# Substitutions in an antibody Fv against a bacterial KTSC domain-containing protein

The target is a bacterial KTSC domain-containing protein.

Target sequence: MKKYRNLGGGSNVAAYEITADAITIKFIDGTVHTYDAKKPGAAHVAQMKVMALAGKGLFDYIKRYVKSNHAK

Starting Fv, with VH and VL each numbered sequentially: VH: QVQLVQSGAEVKKPGASVKVSCKASGYIFDSHHLHWVRQAPGQRLEWMGWIDIKLNVLRYSQKFQDRVTITRDTSTTTAYMELSSLRSEDTAVYYCALDNDGGGGGYLDIWGQGTMVTVSS VL: DIVMTQSPDSLAVSLGERATINCKSSQSLYSFEYKKDLLAWYQQKPGQPPNLLIYWASTRYSGVPDRFSGSGSGTDFTLTISSLQAEDVAVYYCHQDDGFSSTFGGGTKVEIK

The two are predicted to dock like this:
Amino acid sequence: MKKYRNLGGGSNVAAYEITADAITIKFIDGTVHTYDAKKPGAAHVAQMKVMALAGKGLFDYIKRYVKSNHAK
Amino acid sequence: QVQLVQSGAEVKKPGASVKVSCKASGYIFDSHHLHWVRQAPGQRLEWMGWIDIKLNVLRYSQKFQDRVTITRDTSTTTAYMELSSLRSEDTAVYYCALDNDGGGGGYLDIWGQGTMVTVSS
Amino acid sequence: DIVMTQSPDSLAVSLGERATINCKSSQSLYSFEYKKDLLAWYQQKPGQPPNLLIYWASTRYSGVPDRFSGSGSGTDFTLTISSLQAEDVAVYYCHQDDGFSSTFGGGTKVEIK
């Protein structure tokens, strides 16, 4: 997994892994979730990939728009 | 200090395209996002999208995503915004601006001078 | 998208008096990553680009006079000019950027009464 840069300093996202169809996120508490085209949907996954690469906003996006809607 | 210098004013006909350039002079951190914002006469500011010049990561506004293309040239530290299928309501001043990410995202502290694009038949 | 609503649309204030501008967002602007409300205020004079005044709801940008202050949290924010000067005649915009989208308020024109 790649380390999330956490440019804002307060994110609960620790790391991420991007594949063609999904993003897998490791949180600082050790929880791991995979988000794909089924849950929460391809549009959300695409946005999450952009924010993961940008190093900011990913955790806020999850809390606001995605919440618990993950595949695993 | 960082300065953003934009290309000159343009007059276009409906249906044409326009490509506005924004050259950054001075130091730009890797994590800066360069934003495009427009303002029609007497109207509010409208965000169009942003690009990370180094990583070539970008995001478009839903309103403009079908007509706007944002690109960059890292060798000259220049961003470009191209708006296609121009209409008279696209007459506006187009700004580029930097999101200061050095410690505090969510604000635009450095702005280009603006580029007037006029769309008339 | 987050909707940003400013009030009033225009405001006339006597020199040296207080001007108050309100901004309301359709969603909370609090960022857990930044631990700040990601709300900024800009001043724009005719023919010029916007100038940043306040970021993170209440942090004054470098070089901005002390008479400008921001307050509020969550969805309700205020820009205050404690003693209006002639050079403060401008349009003022609130702005949010959550890393997903960016939205400006409709603007408030401040004039001298």

Every structure and binding outcome here is computed, and none comes from an experiment.

## 1. VL p.Phe32Ser

VL p.Phe32Ser is predicted to bind far more weakly than the starting design, the initial reference. In CDR-L1, phenylalanine rests against target Phe59 and Lys63, and its backbone hydrogen-bonds to target Asp60. The mutant cannot be placed reliably, probably because serine offers too little nonpolar surface.

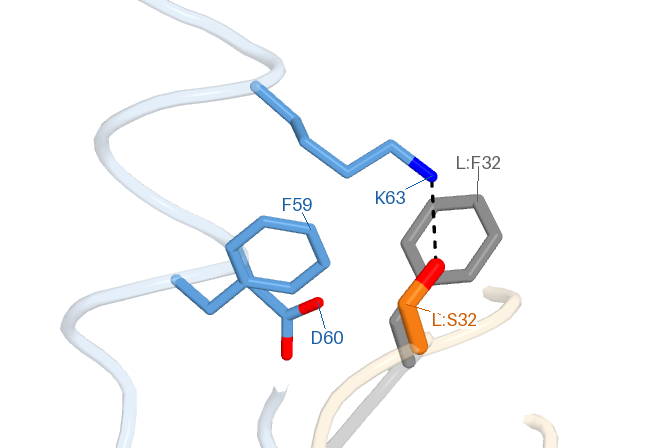
VL p.Phe32Ser, with the old side chain gray, the new one orange, and target Phe59, Asp60 and Lys63 blue. Here and below, any dashes link polar atoms that lie close in one sampled model; some don't hold up in repeat predictions, and the text doesn't count them.

## 2. VL p.Phe32Trp

With VL p.Phe32Trp, the modelled interaction gets stronger. Tryptophan keeps phenylalanine's contacts and extends the packing to target Asp60 and Arg64, suggesting that the broader ring covers this helical surface better. This mutant becomes the reference.

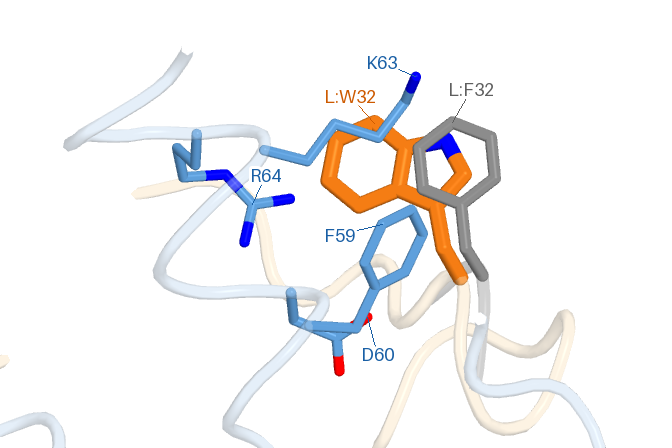
VL p.Phe32Trp beside target Phe59, Asp60, Lys63 and Arg64.

## 3. VL p.Ser31Lys and p.Tyr34Asn

Together, VL p.Ser31Lys and p.Tyr34Asn are predicted to be severely damaging. In the reference, VL Ser31 hydrogen-bonds to target Asp60, while VL Tyr34 lies against target Leu7, Gly8 and Lys56. No dependable complex emerges, and neither substitution can be blamed individually.

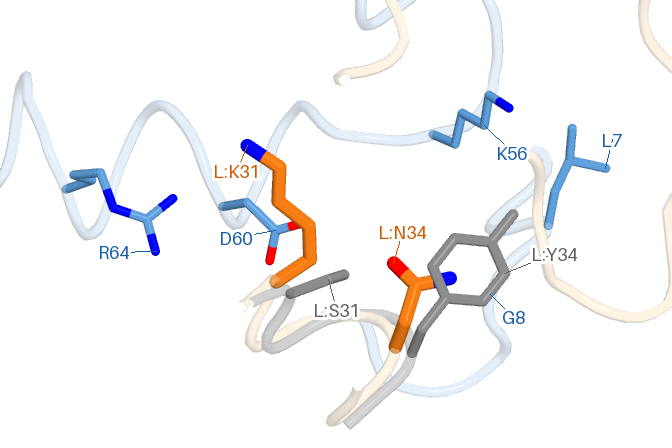
VL p.Ser31Lys and p.Tyr34Asn on the reference pose, near target Leu7, Gly8, Lys56 and Asp60.

## 4. VL p.Phe100Asp

VL p.Phe100Asp is much less likely to bind, by the model. This CDR-L3 phenylalanine covers target Gln47, Val50 and Met51. The mutant's placement is uncertain, plausibly because burying a carboxylate against this largely nonpolar patch is costly.

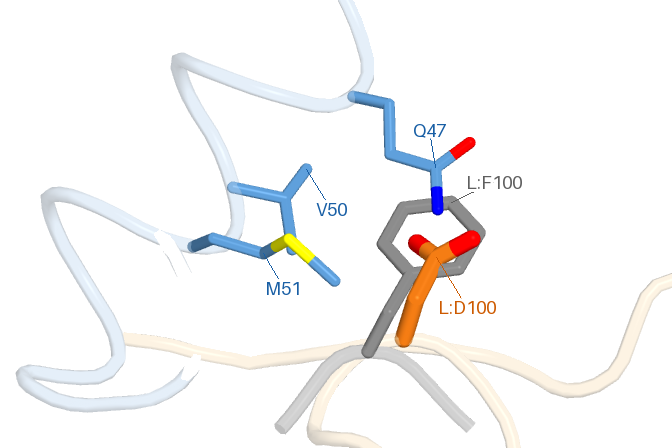
VL p.Phe100Asp on the reference pose, beside target Gln47, Val50 and Met51.

## 5. VL p.Trp32Thr

By the score, VL p.Trp32Thr is far inferior. Tryptophan spans target Phe59, Asp60, Lys63 and Arg64, whereas threonine yields no reliable binding mode. Like serine, it appears too small to replace the ring.

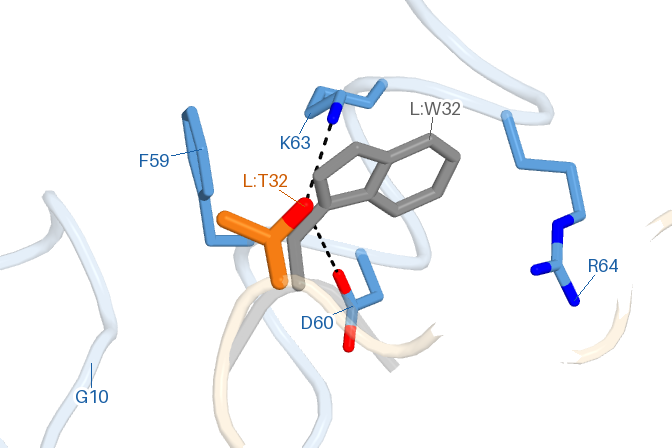
VL p.Trp32Thr with target Phe59, Asp60, Lys63 and Arg64.

## 6. VL p.Glu33Tyr

The modelled interaction gets much weaker with VL p.Glu33Tyr. This CDR-L1 glutamate hydrogen-bonds to target Tyr4 and Ser11 and to the backbone of target Gly57 and Phe59, while its own backbone bonds to target Gly10 and Asp60. Tyrosine probably cannot fit this polar niche or replace the carboxylate's bonds, and the complex becomes uncertain.

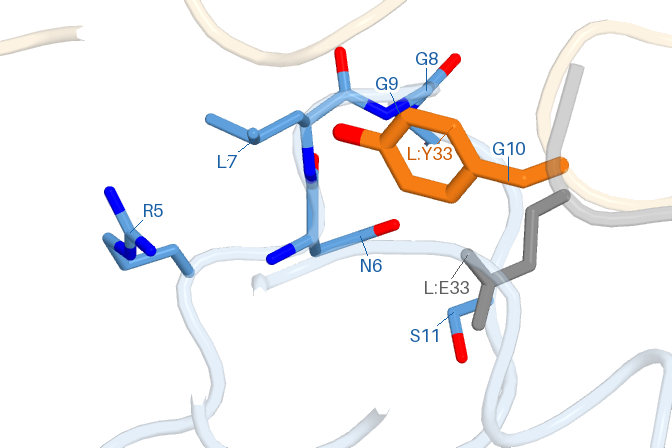
VL p.Glu33Tyr on the reference pose, beside target Arg5 through Ser11.

## 7. VL p.Glu33Leu

VL p.Glu33Leu is predicted to bind far more weakly. Leucine removes a negative charge close to target Asp60, but its side chain cannot hydrogen-bond, and the model finds no convincing arrangement. Glutamate's bonds seem to outweigh any repulsion.

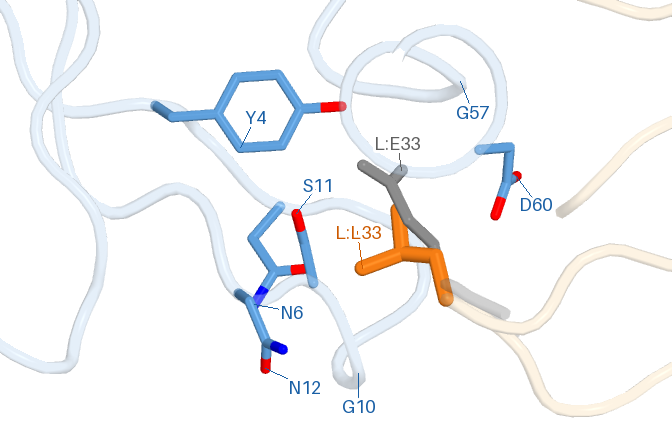
VL p.Glu33Leu on the reference pose, near target Tyr4, Ser11, Gly57 and Asp60.

## 8. VH p.His33Arg

VH p.His33Arg is predicted to be highly damaging. The CDR-H1 histidine sits against target Ala54 and hydrogen-bonds to its backbone. The mutant has no trustworthy placement; arginine may be too long, or repelled by nearby target Arg5 and Lys56.

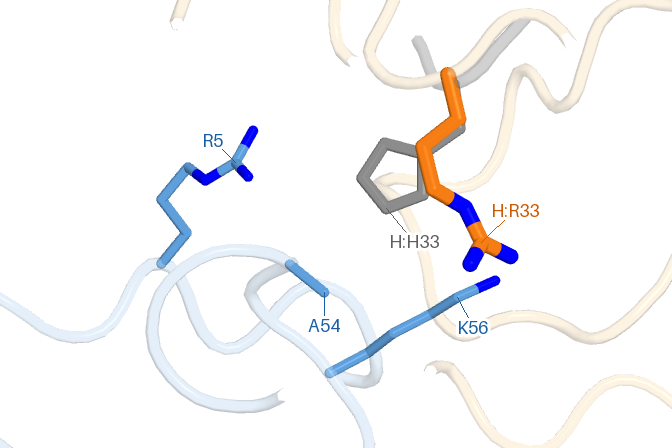
VH p.His33Arg on the reference pose, with target Arg5, Ala54 and Lys56.

## 9. VL p.Tyr34Ala

VL p.Tyr34Ala is inferior by the score. Tyrosine contacts target Leu7, Gly8 and Lys56, whereas alanine only grazes Gly8. Elsewhere, VL Trp32 loses target Arg64, and VL Phe100 trades target Val50 for Tyr61. Reduced CDR-L1 packing probably explains the decline.

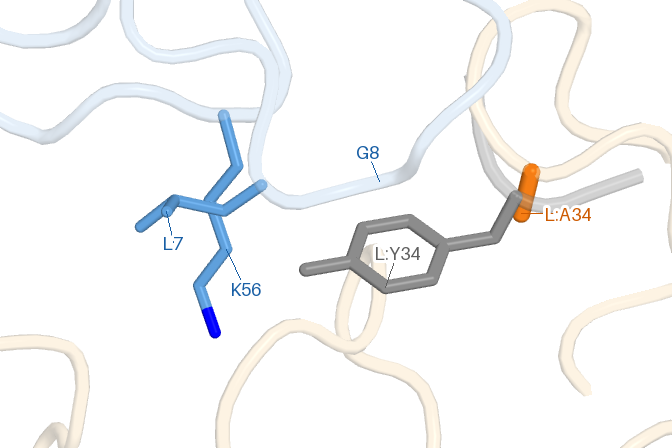
VL p.Tyr34Ala beside target Leu7, Gly8 and Lys56.

## 10. VL p.Glu33Thr

By the model, VL p.Glu33Thr is far less likely to bind. Threonine can hydrogen-bond, but is presumably too short to link target Tyr4, Ser11 and the backbone around Gly57 as glutamate does. No well-defined complex results.

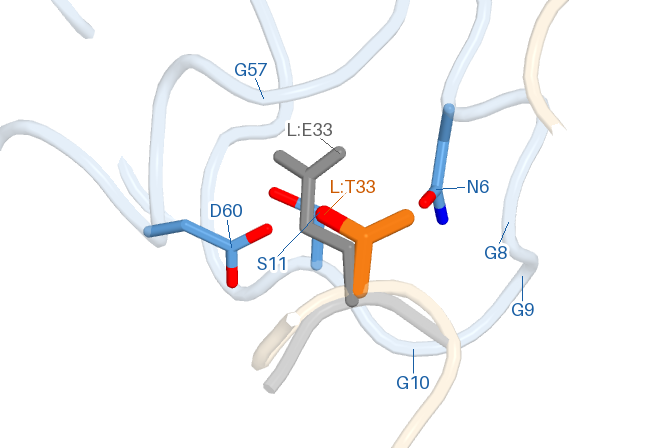
VL p.Glu33Thr on the reference pose, near target Gly10, Ser11, Gly57 and Asp60.

## 11. VL p.Ser31Arg

With VL p.Ser31Arg, the modelled interaction gets far weaker. Serine hydrogen-bonds to target Asp60, and although arginine offers a complementary charge, the mutant cannot be positioned with confidence. A long side chain may not fit, which would also be consistent with the lysine in mutant 3.

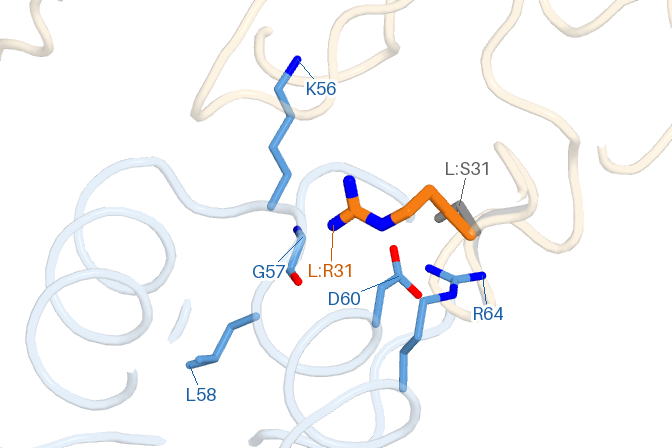
VL p.Ser31Arg on the reference pose, near target Lys56, Asp60 and Arg64.

## 12. VL p.Tyr30Trp

VL p.Tyr30Trp is predicted to be tolerated, with essentially no change. Either CDR-L1 residue bonds to target Arg64 through its backbone, which may explain why the choice of ring matters little. VL Phe100 exchanges target Val50 for Tyr61. The reference stands.

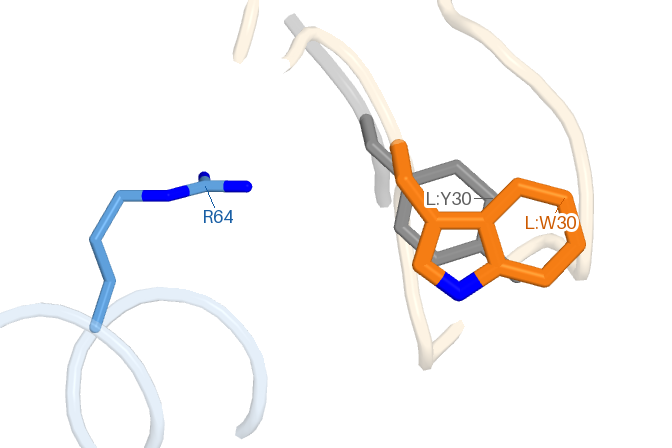
VL p.Tyr30Trp beside target Arg64.

## 13. VH p.Asp99Tyr and VL p.Glu33Ile

The combination of VH p.Asp99Tyr and VL p.Glu33Ile is far inferior by the score. It removes both the CDR-H3 aspartate's salt bridge to target Lys56 and the glutamate's side-chain hydrogen bonds, leaving no credible complex. Other VL Glu33 replacements suggest that isoleucine could suffice, so the VH substitution's effect is unknown.

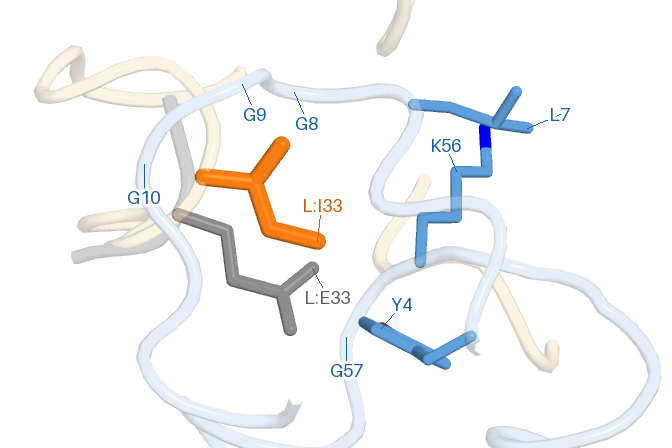
VL p.Glu33Ile on the reference pose, near target Tyr4, Gly10, Lys56 and Gly57.

## 14. VL p.Trp32His

VL p.Trp32His is predicted to bind much more weakly. Histidine retains target Phe59, Lys63 and the backbone bond, but loses packing against target Asp60 and Arg64. Meanwhile, VH Asp101 gains a salt bridge to target Lys56, and VL Phe100 shifts from target Val50 to Tyr61. Phenylalanine at VL 32 makes the same contacts as histidine, so contacts alone do not explain so large a loss; histidine's polarity may contribute.

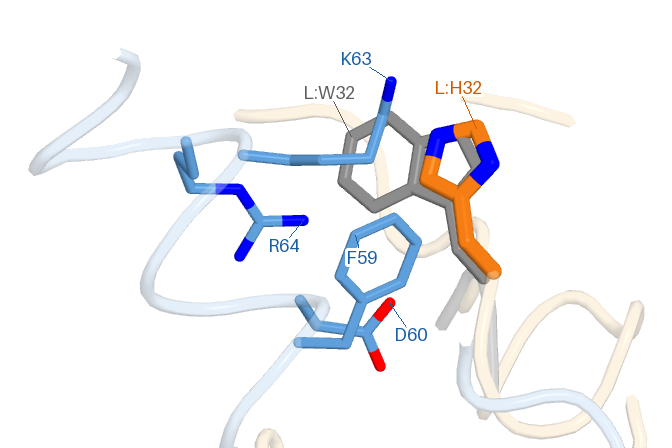
VL p.Trp32His with target Phe59, Asp60, Lys63 and Arg64.

## 15. VH p.Ser31Asp and p.His33Tyr

VH p.Ser31Asp with p.His33Tyr leaves the modelled interaction about unchanged. Where the CDR-H1 serine only brushes target Arg5 and Leu7, aspartate forms a salt bridge to the former and rests on the latter. Tyrosine keeps histidine's contacts with target Ala54, hydrogen-bonds to Arg5 and meets Leu7 and Lys56. VH Arg59 also bonds to target Gln47, and VL Phe100 swaps target Val50 for Tyr61. The cost of desolvating polar groups may offset these gains. Neither substitution is kept.

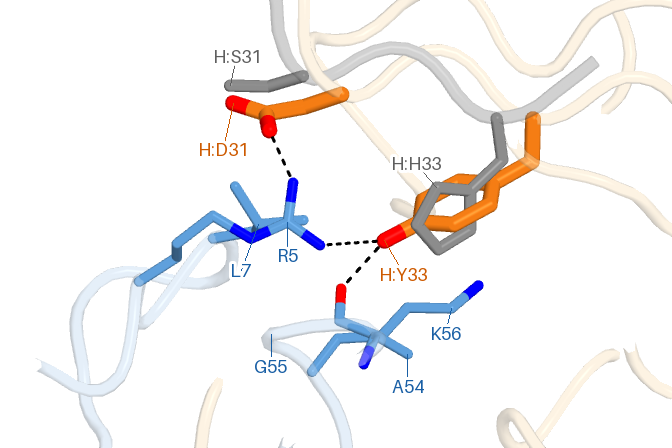
VH p.Ser31Asp and p.His33Tyr beside target Arg5, Leu7, Ala54 and Lys56.

## 16. VH p.Gly103Ala and VL p.Phe100Leu

Together, VH p.Gly103Ala and VL p.Phe100Leu are predicted to be advantageous. Leucine keeps target Gln47 and Met51 and contacts Tyr61 instead of Val50, an exchange also seen in mutants that do not improve. VH position 103 makes no consistent target contact before or after, though alanine might stiffen CDR-H3. Neither substitution can be credited alone, and both enter the reference.

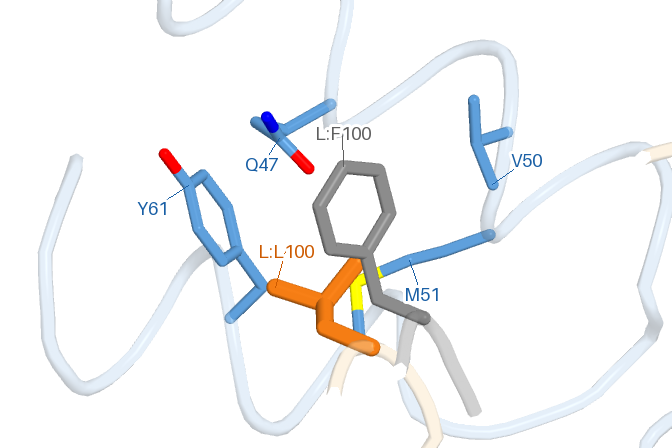
VL p.Phe100Leu with target Gln47, Val50, Met51 and Tyr61.

## 17. VL p.Glu33Phe

VL p.Glu33Phe is much less likely to bind, by the model. Glutamate bonds to target Tyr4, Ser11 and the backbone of Gly57, Leu58 and Phe59. A phenyl ring cannot reproduce these bonds, which probably explains why no reliable complex is found.

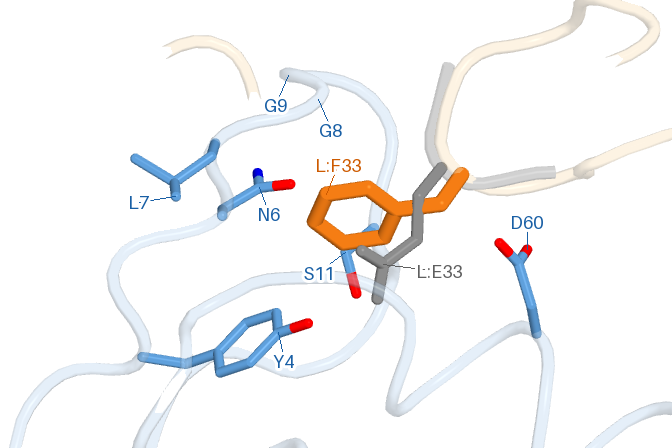
VL p.Glu33Phe on the reference pose, near target Tyr4, Leu7, Ser11 and Asp60.

## 18. VH p.His33Phe

VH p.His33Phe is predicted to bind more tightly. In the current reference, histidine lies against only target Lys56, whereas phenylalanine also reaches Leu7 and Ala54. VH Ser31 gains contact with target Leu7, and the VL Ser28 backbone bonds to target Arg64. A nonpolar ring seems to suit this patch. Tyrosine packs similarly without a gain in mutant 15, but its hydroxyl, companion substitution and background all differ. Phenylalanine is retained.

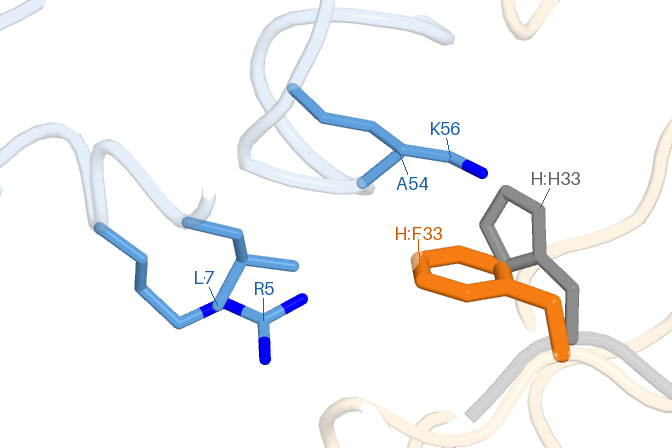
VH p.His33Phe beside target Arg5, Leu7, Ala54 and Lys56.

## Final design and target preferences

Mutant 18 is the best design and is far superior to the start by the score. It carries VH p.His33Phe and p.Gly103Ala with VL p.Phe32Trp and p.Phe100Leu.

Final Fv: VH: QVQLVQSGAEVKKPGASVKVSCKASGYIFDSHFLHWVRQAPGQRLEWMGWIDIKLNVLRYSQKFQDRVTITRDTSTTTAYMELSSLRSEDTAVYYCALDNDGAGGGYLDIWGQGTMVTVSS VL: DIVMTQSPDSLAVSLGERATINCKSSQSLYSWEYKKDLLAWYQQKPGQPPNLLIYWASTRYSGVPDRFSGSGSGTDFTLTISSLQAEDVAVYYCHQDDGLSSTFGGGTKVEIK

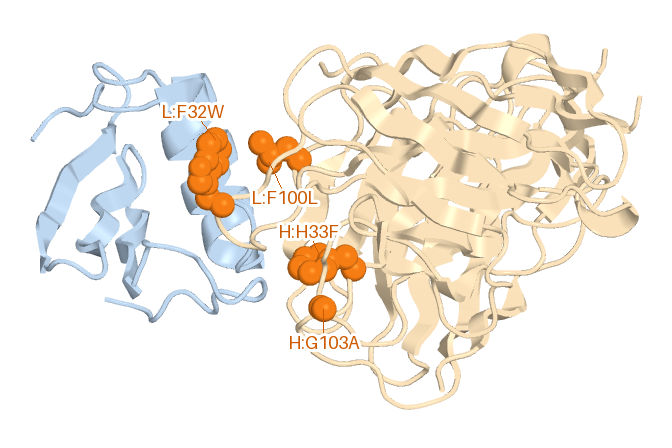
The final complex, with the target pale blue, the binder pale orange and side chains that differ from the start as orange spheres.

The predictions favor an interface anchored by CDR-L1. They call for glutamate at VL 33, bonding to target Tyr4, Ser11 and the Gly57–Phe59 backbone, and a large aromatic at VL 32, preferably tryptophan, across target Phe59, Asp60, Lys63 and Arg64. Alongside these, they favor a small hydrogen-bonding serine at VL 31 and tyrosine at VL 34 against target Leu7 and Gly8. VL 30 accepts either tyrosine or tryptophan.

Elsewhere, the predictions favor nonpolar packing: phenylalanine at VH 33 against target Leu7, Ala54 and Lys56, and leucine at VL 100, tested only with VH Ala103, against target Gln47, Val50, Met51 and Tyr61. The final model also places VH Trp50 on target Val50 and Ala54 and pairs VH Asp30 and Asp52 with target Arg5, although these VH positions are untested.

The predictions disfavor every tested replacement of VL Glu33, small or polar residues at VL 32, arginine at VL 31 or VH 33, alanine at VL 34 and aspartate at VL 100.